Nanobody design against a gamma-butyrobetaine hydroxylase-like domain

A surface of strands and loops that mixes hydrophobic side chains, charges and exposed backbone poses a chemical problem: a binder must cover the greasy parts without leaving buried polar groups unpaired. Here that surface belongs to a gamma-butyrobetaine hydroxylase-like N-terminal domain-containing protein from Pseudomonadota, and the binder is a 119-residue nanobody. All structures and binding outcomes below come from a structure prediction model, and none has been measured in an assay.

Target sequence: MTKTGIPIPTAIKLHQKSQQLEVTFPGNSYLLPYEYLRVFSPSAEVRGHGNQEMTLIGGKKNVQITDIEAVGRYAIKLTFDDGHDSGLYTWQTLYELGRDYQTNWHQYLKRLEAAGLARSNDTSVKTFHPKHRD

Starting nanobody: QVQLVESGGGLVQAGGSLRLSCAASGSTEDFILMGWYRQAPGKQRELVATIFSEGSPKYADSVKGRFTISRDNAKNTVYLQMNSLKPEDTAVYYCRHLEFELGGAKEYWGQGTQVTVSS

The predicted pose of the binder on its target:
């Protein structure tokens, strides 16, 4: 437990094969996919302002994290292989992303489908209908 | 306090090999990454190789296939095996260590070790 009431991780690990960031808090551990971190980046470019919806970003299924910087003692900056490095992930942000993963991810996938965007860099979404008749 | 001491630099002919070492005294076992950066005269410091906690290593394109980063968990030491050295590899090589301490993440840098590759 922190002196300020903000949870502080006890460990951060990068799982490059599974493309996940593991953040361990006292009593909780979260596996955060790199794609999720990228499309929910706490940058102004993604989060917007006021009542604006978050910017919908597709095509990040295989994004990698190439570097990490410590920013003060309360955050990390993640550098992704698409050049995105403007998101500052505070401990509170990482905790909230972990806590809300299921809800956030389901809503994101619905938004992608509604917009005709894909998680991959494929510029088209192909809809296959099952071969049927009998 | 974490202190990083690099060693293993020197003068070598093109095509030769060197092994750099970086020992981290005062470090915990909860590092986020360890790595090597280099800076040639008049140029910006650039990434050479990193090894993340429990992850595969990452390499700059210019060294991929020639350099190998590894670690000794028991000694909290990271190594850079440099093979097929080229004059363009001439630089001061710096060790970098990012880990958790009480209150958050903190970054440490070594003093650097000179690598000179003659043609």

Numbering runs sequentially along each chain, without an antibody scheme. Each step mutates the incumbent, the best nanobody so far.

Step 1. K58->N + A105->L changes a CDR2 lysine that grazes target Q16, Q64 and I65, and a CDR3 alanine that only brushes the patch around target A70 and I76. The result is expected to be a much stronger binder and becomes the incumbent. N58 rests on target T66, L105 packs against target I68, A70 and I76, and binder K106 no longer sits near the like charge of target R73. Better filling of a hydrophobic patch is a plausible reason, though the two mutations share the credit.

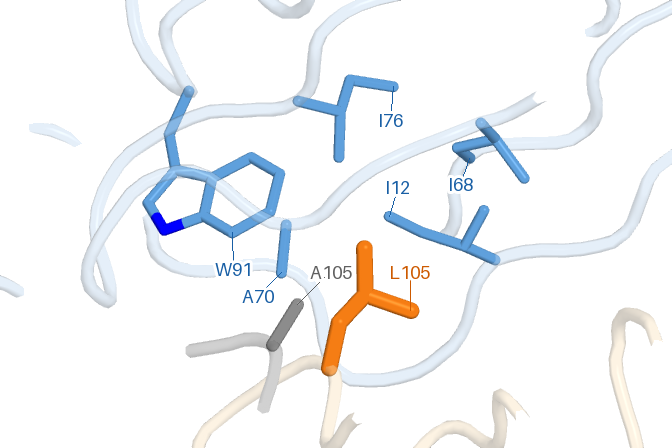
A105->L, with the old side chain in gray, the new one in orange, and target I12, I68, A70, I76 and W91 in blue. These views use one predicted model apiece and draw its polar contacts as dashes; only those that persist from model to model count as bonds in the text.

Step 2. L105->Y puts an aromatic ring where leucine meets target I68, A70 and I76. A much weaker binder is expected, and leucine stays. The model finds no reliable placement for this variant, perhaps because tyrosine is too bulky for the patch.

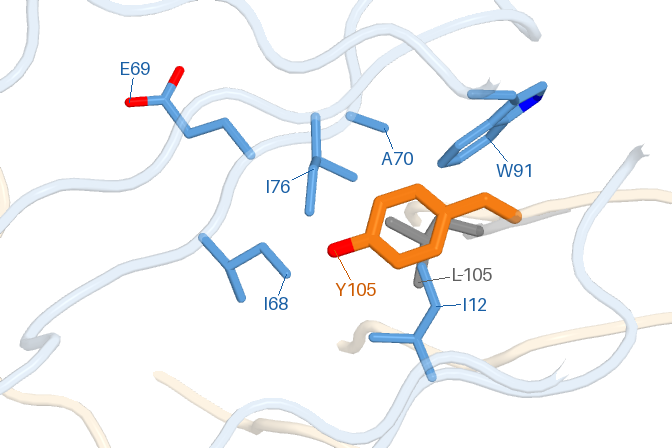
L105->Y beside target I68, A70, I76 and W91.

Step 3. F52->I replaces the CDR2 ring lying against target L14, Q16 and T66. This variant is expected to be a weaker binder and is dropped. Isoleucine touches the same residues, but binder E54 loses its contact with target H15 and its hydrogen bonds to the Q16 and K17 backbone. The ring may help position the rest of the loop.

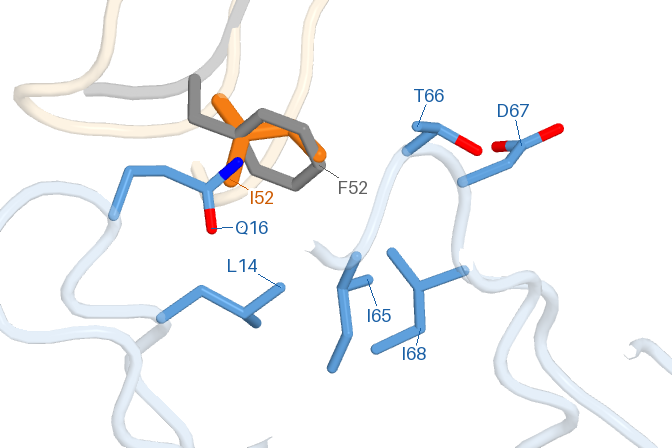
F52->I among target L14, Q16 and T66.

Step 4. E54->T alters the CDR2 glutamate that contacts target H15 and K17 and hydrogen-bonds to the backbone of Q16 and K17. The incumbent holds, as the mutant is expected to be a much weaker binder. Threonine only skims target L14, H15 and Q16. It probably lacks the reach and charge to hold this segment, and added packing elsewhere does not compensate.

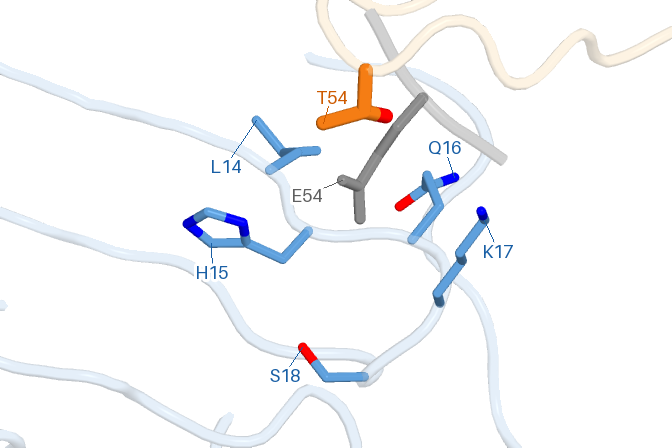
E54->T along target L14 through S18.

Step 5. E54->R + R96->N + G103->Q changes that glutamate and two CDR3 residues. R96 forms a salt bridge with target D67 and a hydrogen bond to the I68 backbone, while G103 grazes target R73. The combination is expected to be a far weaker binder and is discarded. No dependable complex emerges. Placing a positive charge near target K17 and removing the salt bridge could both contribute.

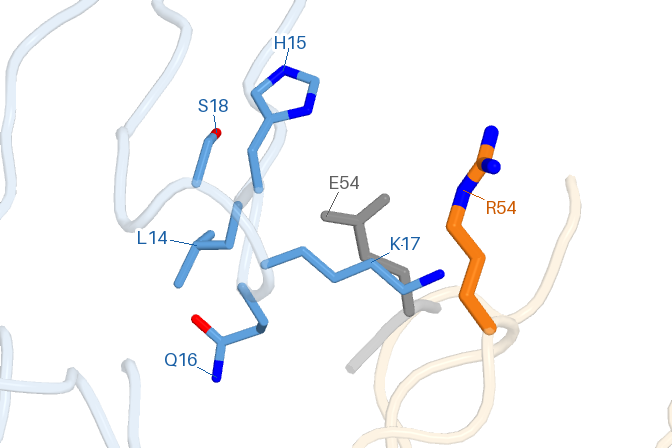
E54->R near target H15, Q16 and K17, with the variant laid onto the earlier design's pose.

Step 6. G104->R adds a long side chain at a CDR3 position with no steady target contact. Expected to be a stronger binder, this design takes over as incumbent. R104 lies against target R73, and binder F100 gains contact with target W91. Arginines can stack despite their like charges, and replacing glycine may stiffen the loop, but the contacts establish neither explanation.

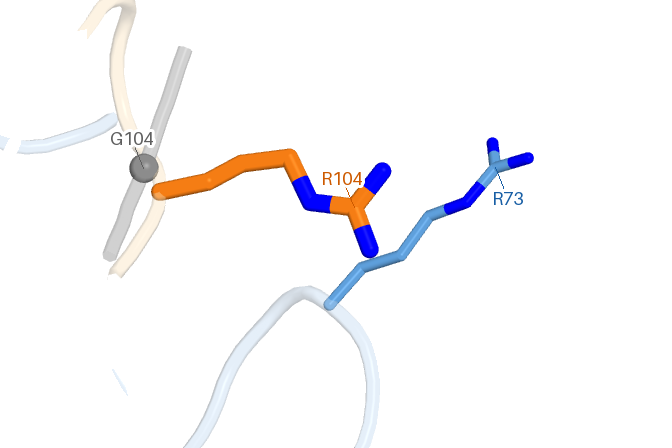
G104->R next to target R73.

Step 7. E54->D + S56->G + E107->Q shortens the acid that engages target H15, Q16 and K17, and changes a CDR2 serine and a CDR3 glutamate that lack steady contacts. The variant is expected to be a stronger binder, so all three mutations carry forward. D54 keeps the glutamate's interactions and adds a hydrogen bond from its own backbone to target K17. G56 lightly touches target Q16 and K17, and Q107 stays free. The shorter acid and flexible glycine may let CDR2 settle closer, although no mutation is isolated here.

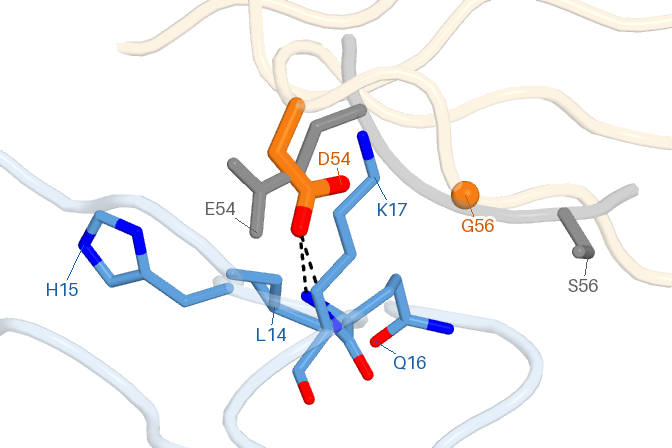
E54->D + S56->G facing target L14 through K17.

Step 8. L33->I + F52->I + R104->K involves all three CDRs: L33 brushes target D67 and I68, F52 covers target L14 and Q16, and R104 leans on target R73. A much weaker binder is expected, and none is kept. I33 packs against target I68 and I52 adds target H15, but K104 disengages and binder D54 loses its hydrogen bonds to target K17. The echo of step 3 suggests that the ring at 52 supports those bonds.

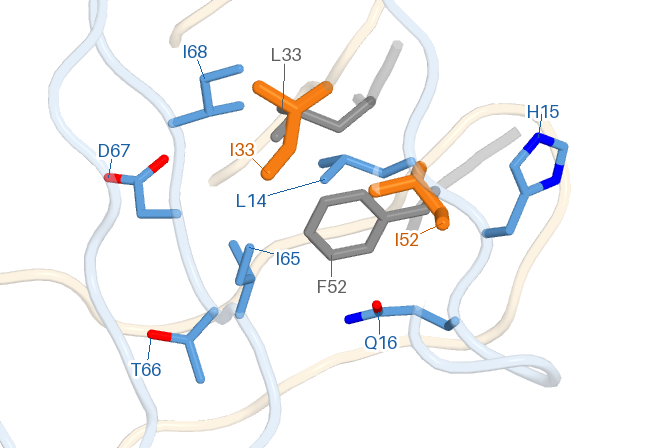
F52->I + L33->I with target L14, H15, Q16, D67 and I68.

Step 9. S53->G removes a CDR2 side chain that scarcely reaches target L14. Predicted binding is about the same, so the incumbent stays. Glycine makes no steady contact, and the serine apparently contributes little.

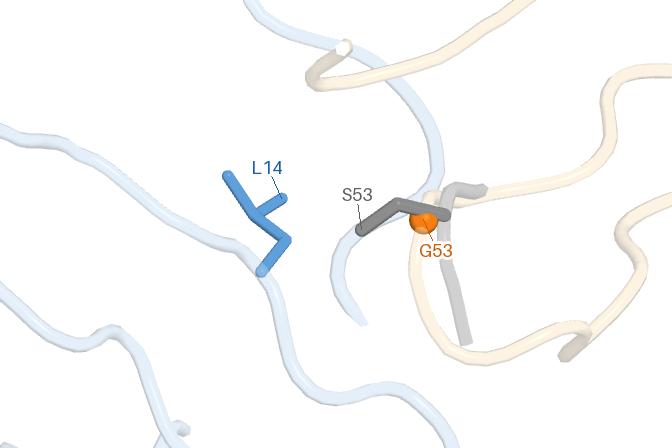
S53->G near target L14.

Step 10. F100->Y + R104->A modifies the CDR3 ring that covers target P9, T10, A11, I12 and W91, and trims the arginine beside target R73. The pair is expected to make a comparable binder and is not adopted. Y100 retains the packing and hydrogen-bonds to the target P9 backbone, whereas A104 loses touch with the target and binder L105 slips off target I68. Gains and losses may cancel, or both may be small.

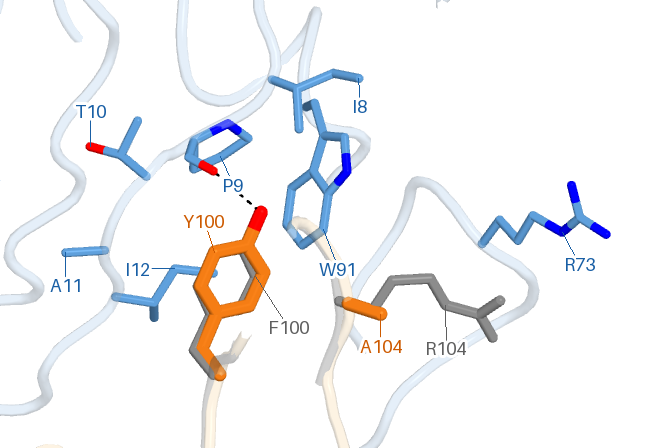
F100->Y + R104->A with target P9, I12, R73 and W91.

Step 11. L105->Y is tried on the current incumbent, where leucine still contacts target I68, A70 and I76. It is expected to give a much weaker binder and is rejected. Tyrosine touches target A70, I76 and W91 but gives up I68, suggesting that a long, flat ring fits less well than a compact, branched chain.

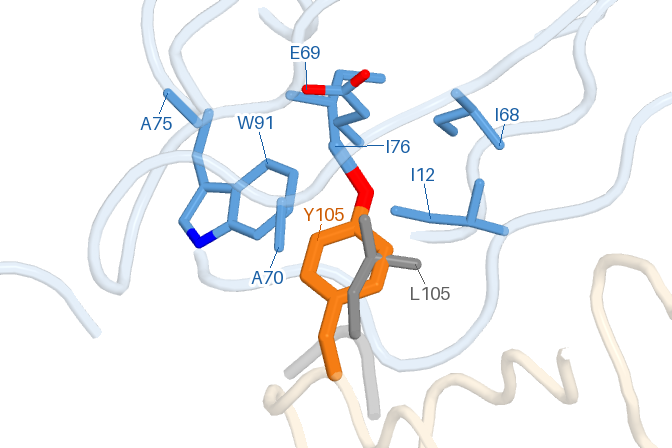
L105->Y amid target I68, A70, A75, I76 and W91.

Step 12. R96->N alone replaces the arginine bonded to target D67 and the I68 backbone. The mutant is expected to be a far weaker binder, so arginine remains. Asparagine makes no lasting contact, presumably because it is too short to reach the strand and has no charge to pair with the aspartate.

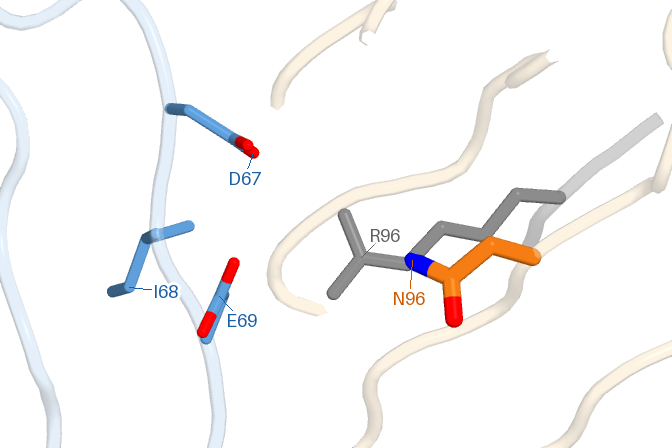
R96->N opposite target D67, I68 and E69.

Step 13. N58->S + R96->N + L105->A changes the asparagine hydrogen-bonded to the target T66 backbone, the arginine paired with target D67, and the leucine on target I68, A70 and I76. The expectation is a much weaker binder, and the incumbent stands. The model cannot settle on a binding arrangement. Given step 12, losing R96 could suffice, so the cost of the other mutations is unclear.

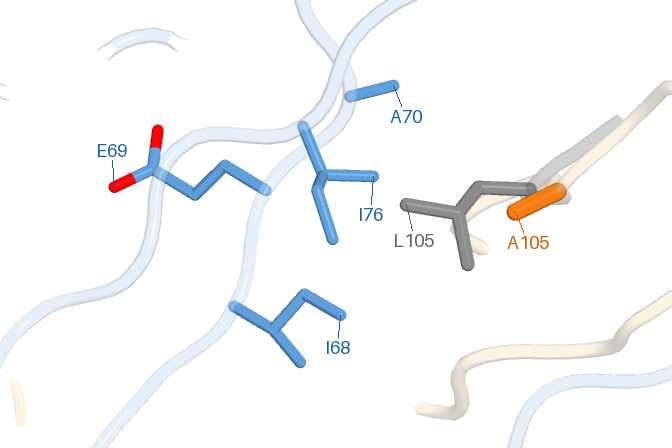
L105->A near target I68, A70 and I76, with the variant superimposed on the earlier design's pose.

Step 14. G103->S + L105->N swaps a glycine that skims target I8, P9, R73 and W91, along with the leucine on the hydrophobic patch. This design is expected to be a much weaker binder and is set aside. S103 remains peripheral, while N105 keeps target A70 but loses I68 and I76. A polar amide likely suits this patch poorly, though the serine may also constrain the loop.

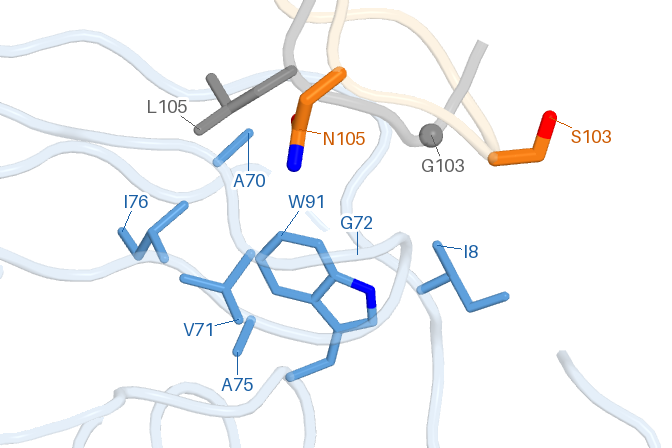
L105->N + G103->S with target I8, A70, I76 and W91.

Step 15. F100->A removes the ring spanning target P9 through I12 and W91. Phenylalanine is retained, because the alanine variant is expected to be a far weaker binder. A100 has no steady contact, which points to the ring's buried surface as a major support of the interface.

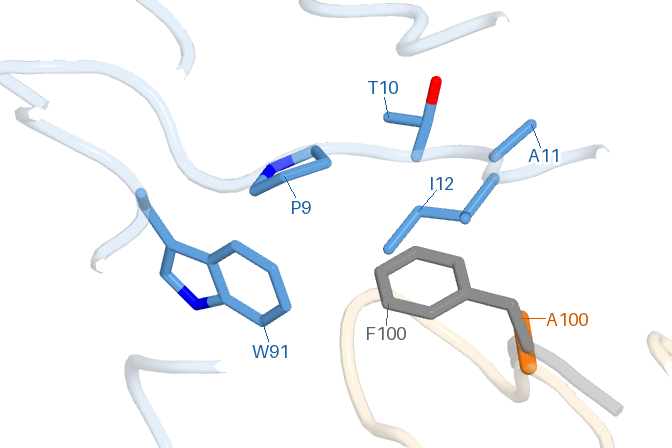
F100->A over target P9, T10, A11, I12 and W91.

Step 16. D54->H replaces the acid that contacts target H15 and hydrogen-bonds to target Q16 and K17. A weaker binder is expected, and aspartate stays. Histidine lies against target K13 and H15 and makes a backbone-to-backbone bond with Q16, but loses K17. A carboxylate is probably the better partner for backbone amides beside a lysine.

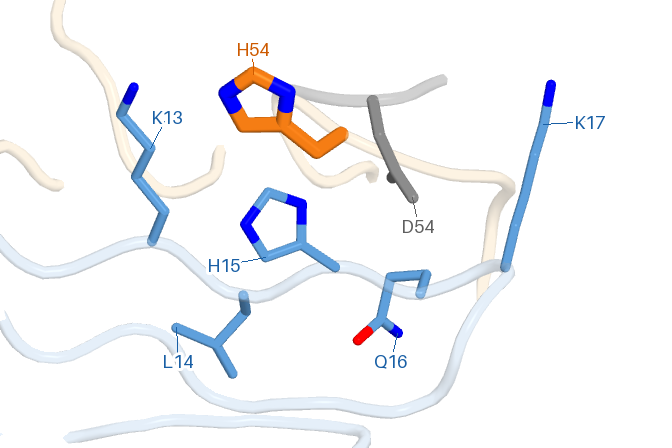
D54->H alongside target K13 through K17.

Step 17. L33->K + F100->Y changes the CDR1 leucine at the edge of target D67 and I68, and the ring on target P9 through I12 and W91. The variant is expected to bind about as strongly as the incumbent, which stays. K33 forms salt bridges with target D67 and E69 and bonds to the I68 backbone, and Y100 bonds to the target P9 backbone. However, binder R96 switches from target D67 to E69, while binder Y37 loses its hydrogen bond to D67 and L47 its packing there. The network seems rearranged with no net gain.

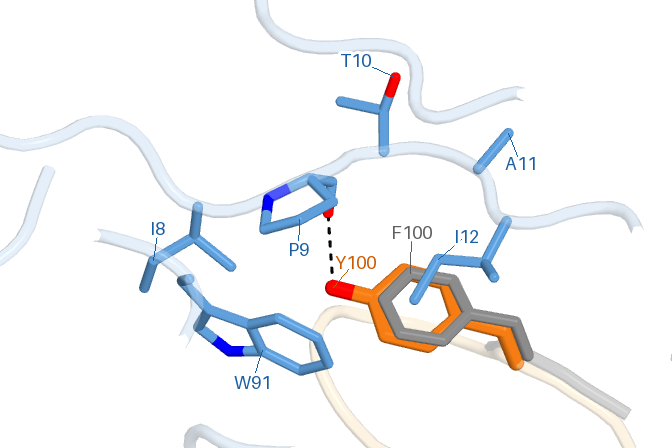
F100->Y against target I8 through I12 and W91.

Step 18. L98->T + R104->A alters a CDR3 leucine that just reaches target I68 and the arginine resting on target R73. The result is expected to be a weaker binder and is not kept. Neither new residue holds a target contact. Since A104 is tolerated in step 10, L98 may matter for loop shape, but Y100 could be masking the alanine's cost in that step.

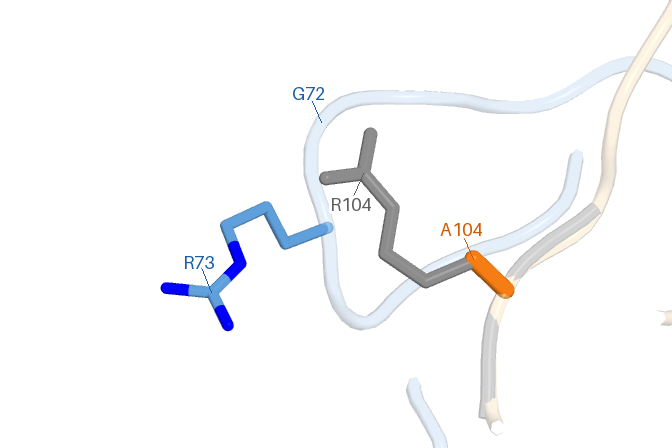
R104->A beside target G72 and R73.

The best design is the incumbent from step 7, carrying E54->D + S56->G + K58->N + G104->R + A105->L + E107->Q. It is expected to be a much stronger binder than the starting nanobody, and its interface is modelled with confidence.

Final nanobody: QVQLVESGGGLVQAGGSLRLSCAASGSTEDFILMGWYRQAPGKQRELVATIFSDGGPNYADSVKGRFTISRDNAKNTVYLQMNSLKPEDTAVYYCRHLEFELGRLKQYWGQGTQVTVSS

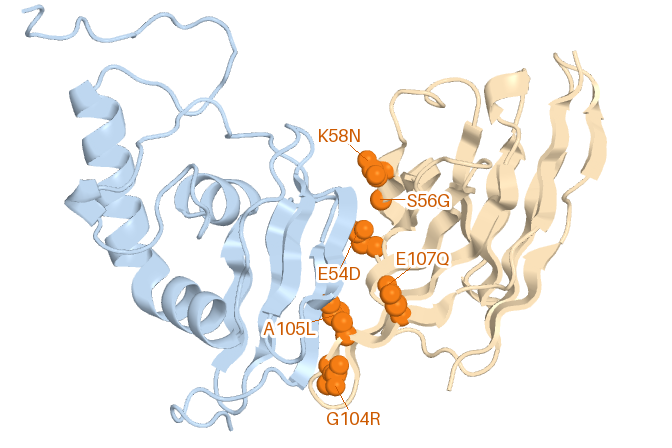
The final complex, with the target in pale blue, the binder in pale orange, and side chains that differ from the start as orange spheres.

The predictions favor two hydrophobic anchors in CDR3: an aromatic ring at 100 over target P9 through I12 and W91, and leucine at 105 on target I68, A70 and I76. Beside them they favor arginine at 96, pairing with target D67 and the I68 backbone, while framework Y37 and L47 also contact that aspartate. In CDR2 they prefer phenylalanine at 52 on target L14 and Q16, and an acid at 54 for the target Q16 and K17 backbone. Binder N58 bonds to target T66, though its benefit is never isolated, and arginine at 104 improves on glycine without appearing essential.

Predicted binding suffers with alanine at 100, asparagine at 96, isoleucine at 52, threonine or histidine at 54, and tyrosine or probably asparagine at 105. Extra polar contacts bring no expected gain in the variants where they come with the loss of existing interactions.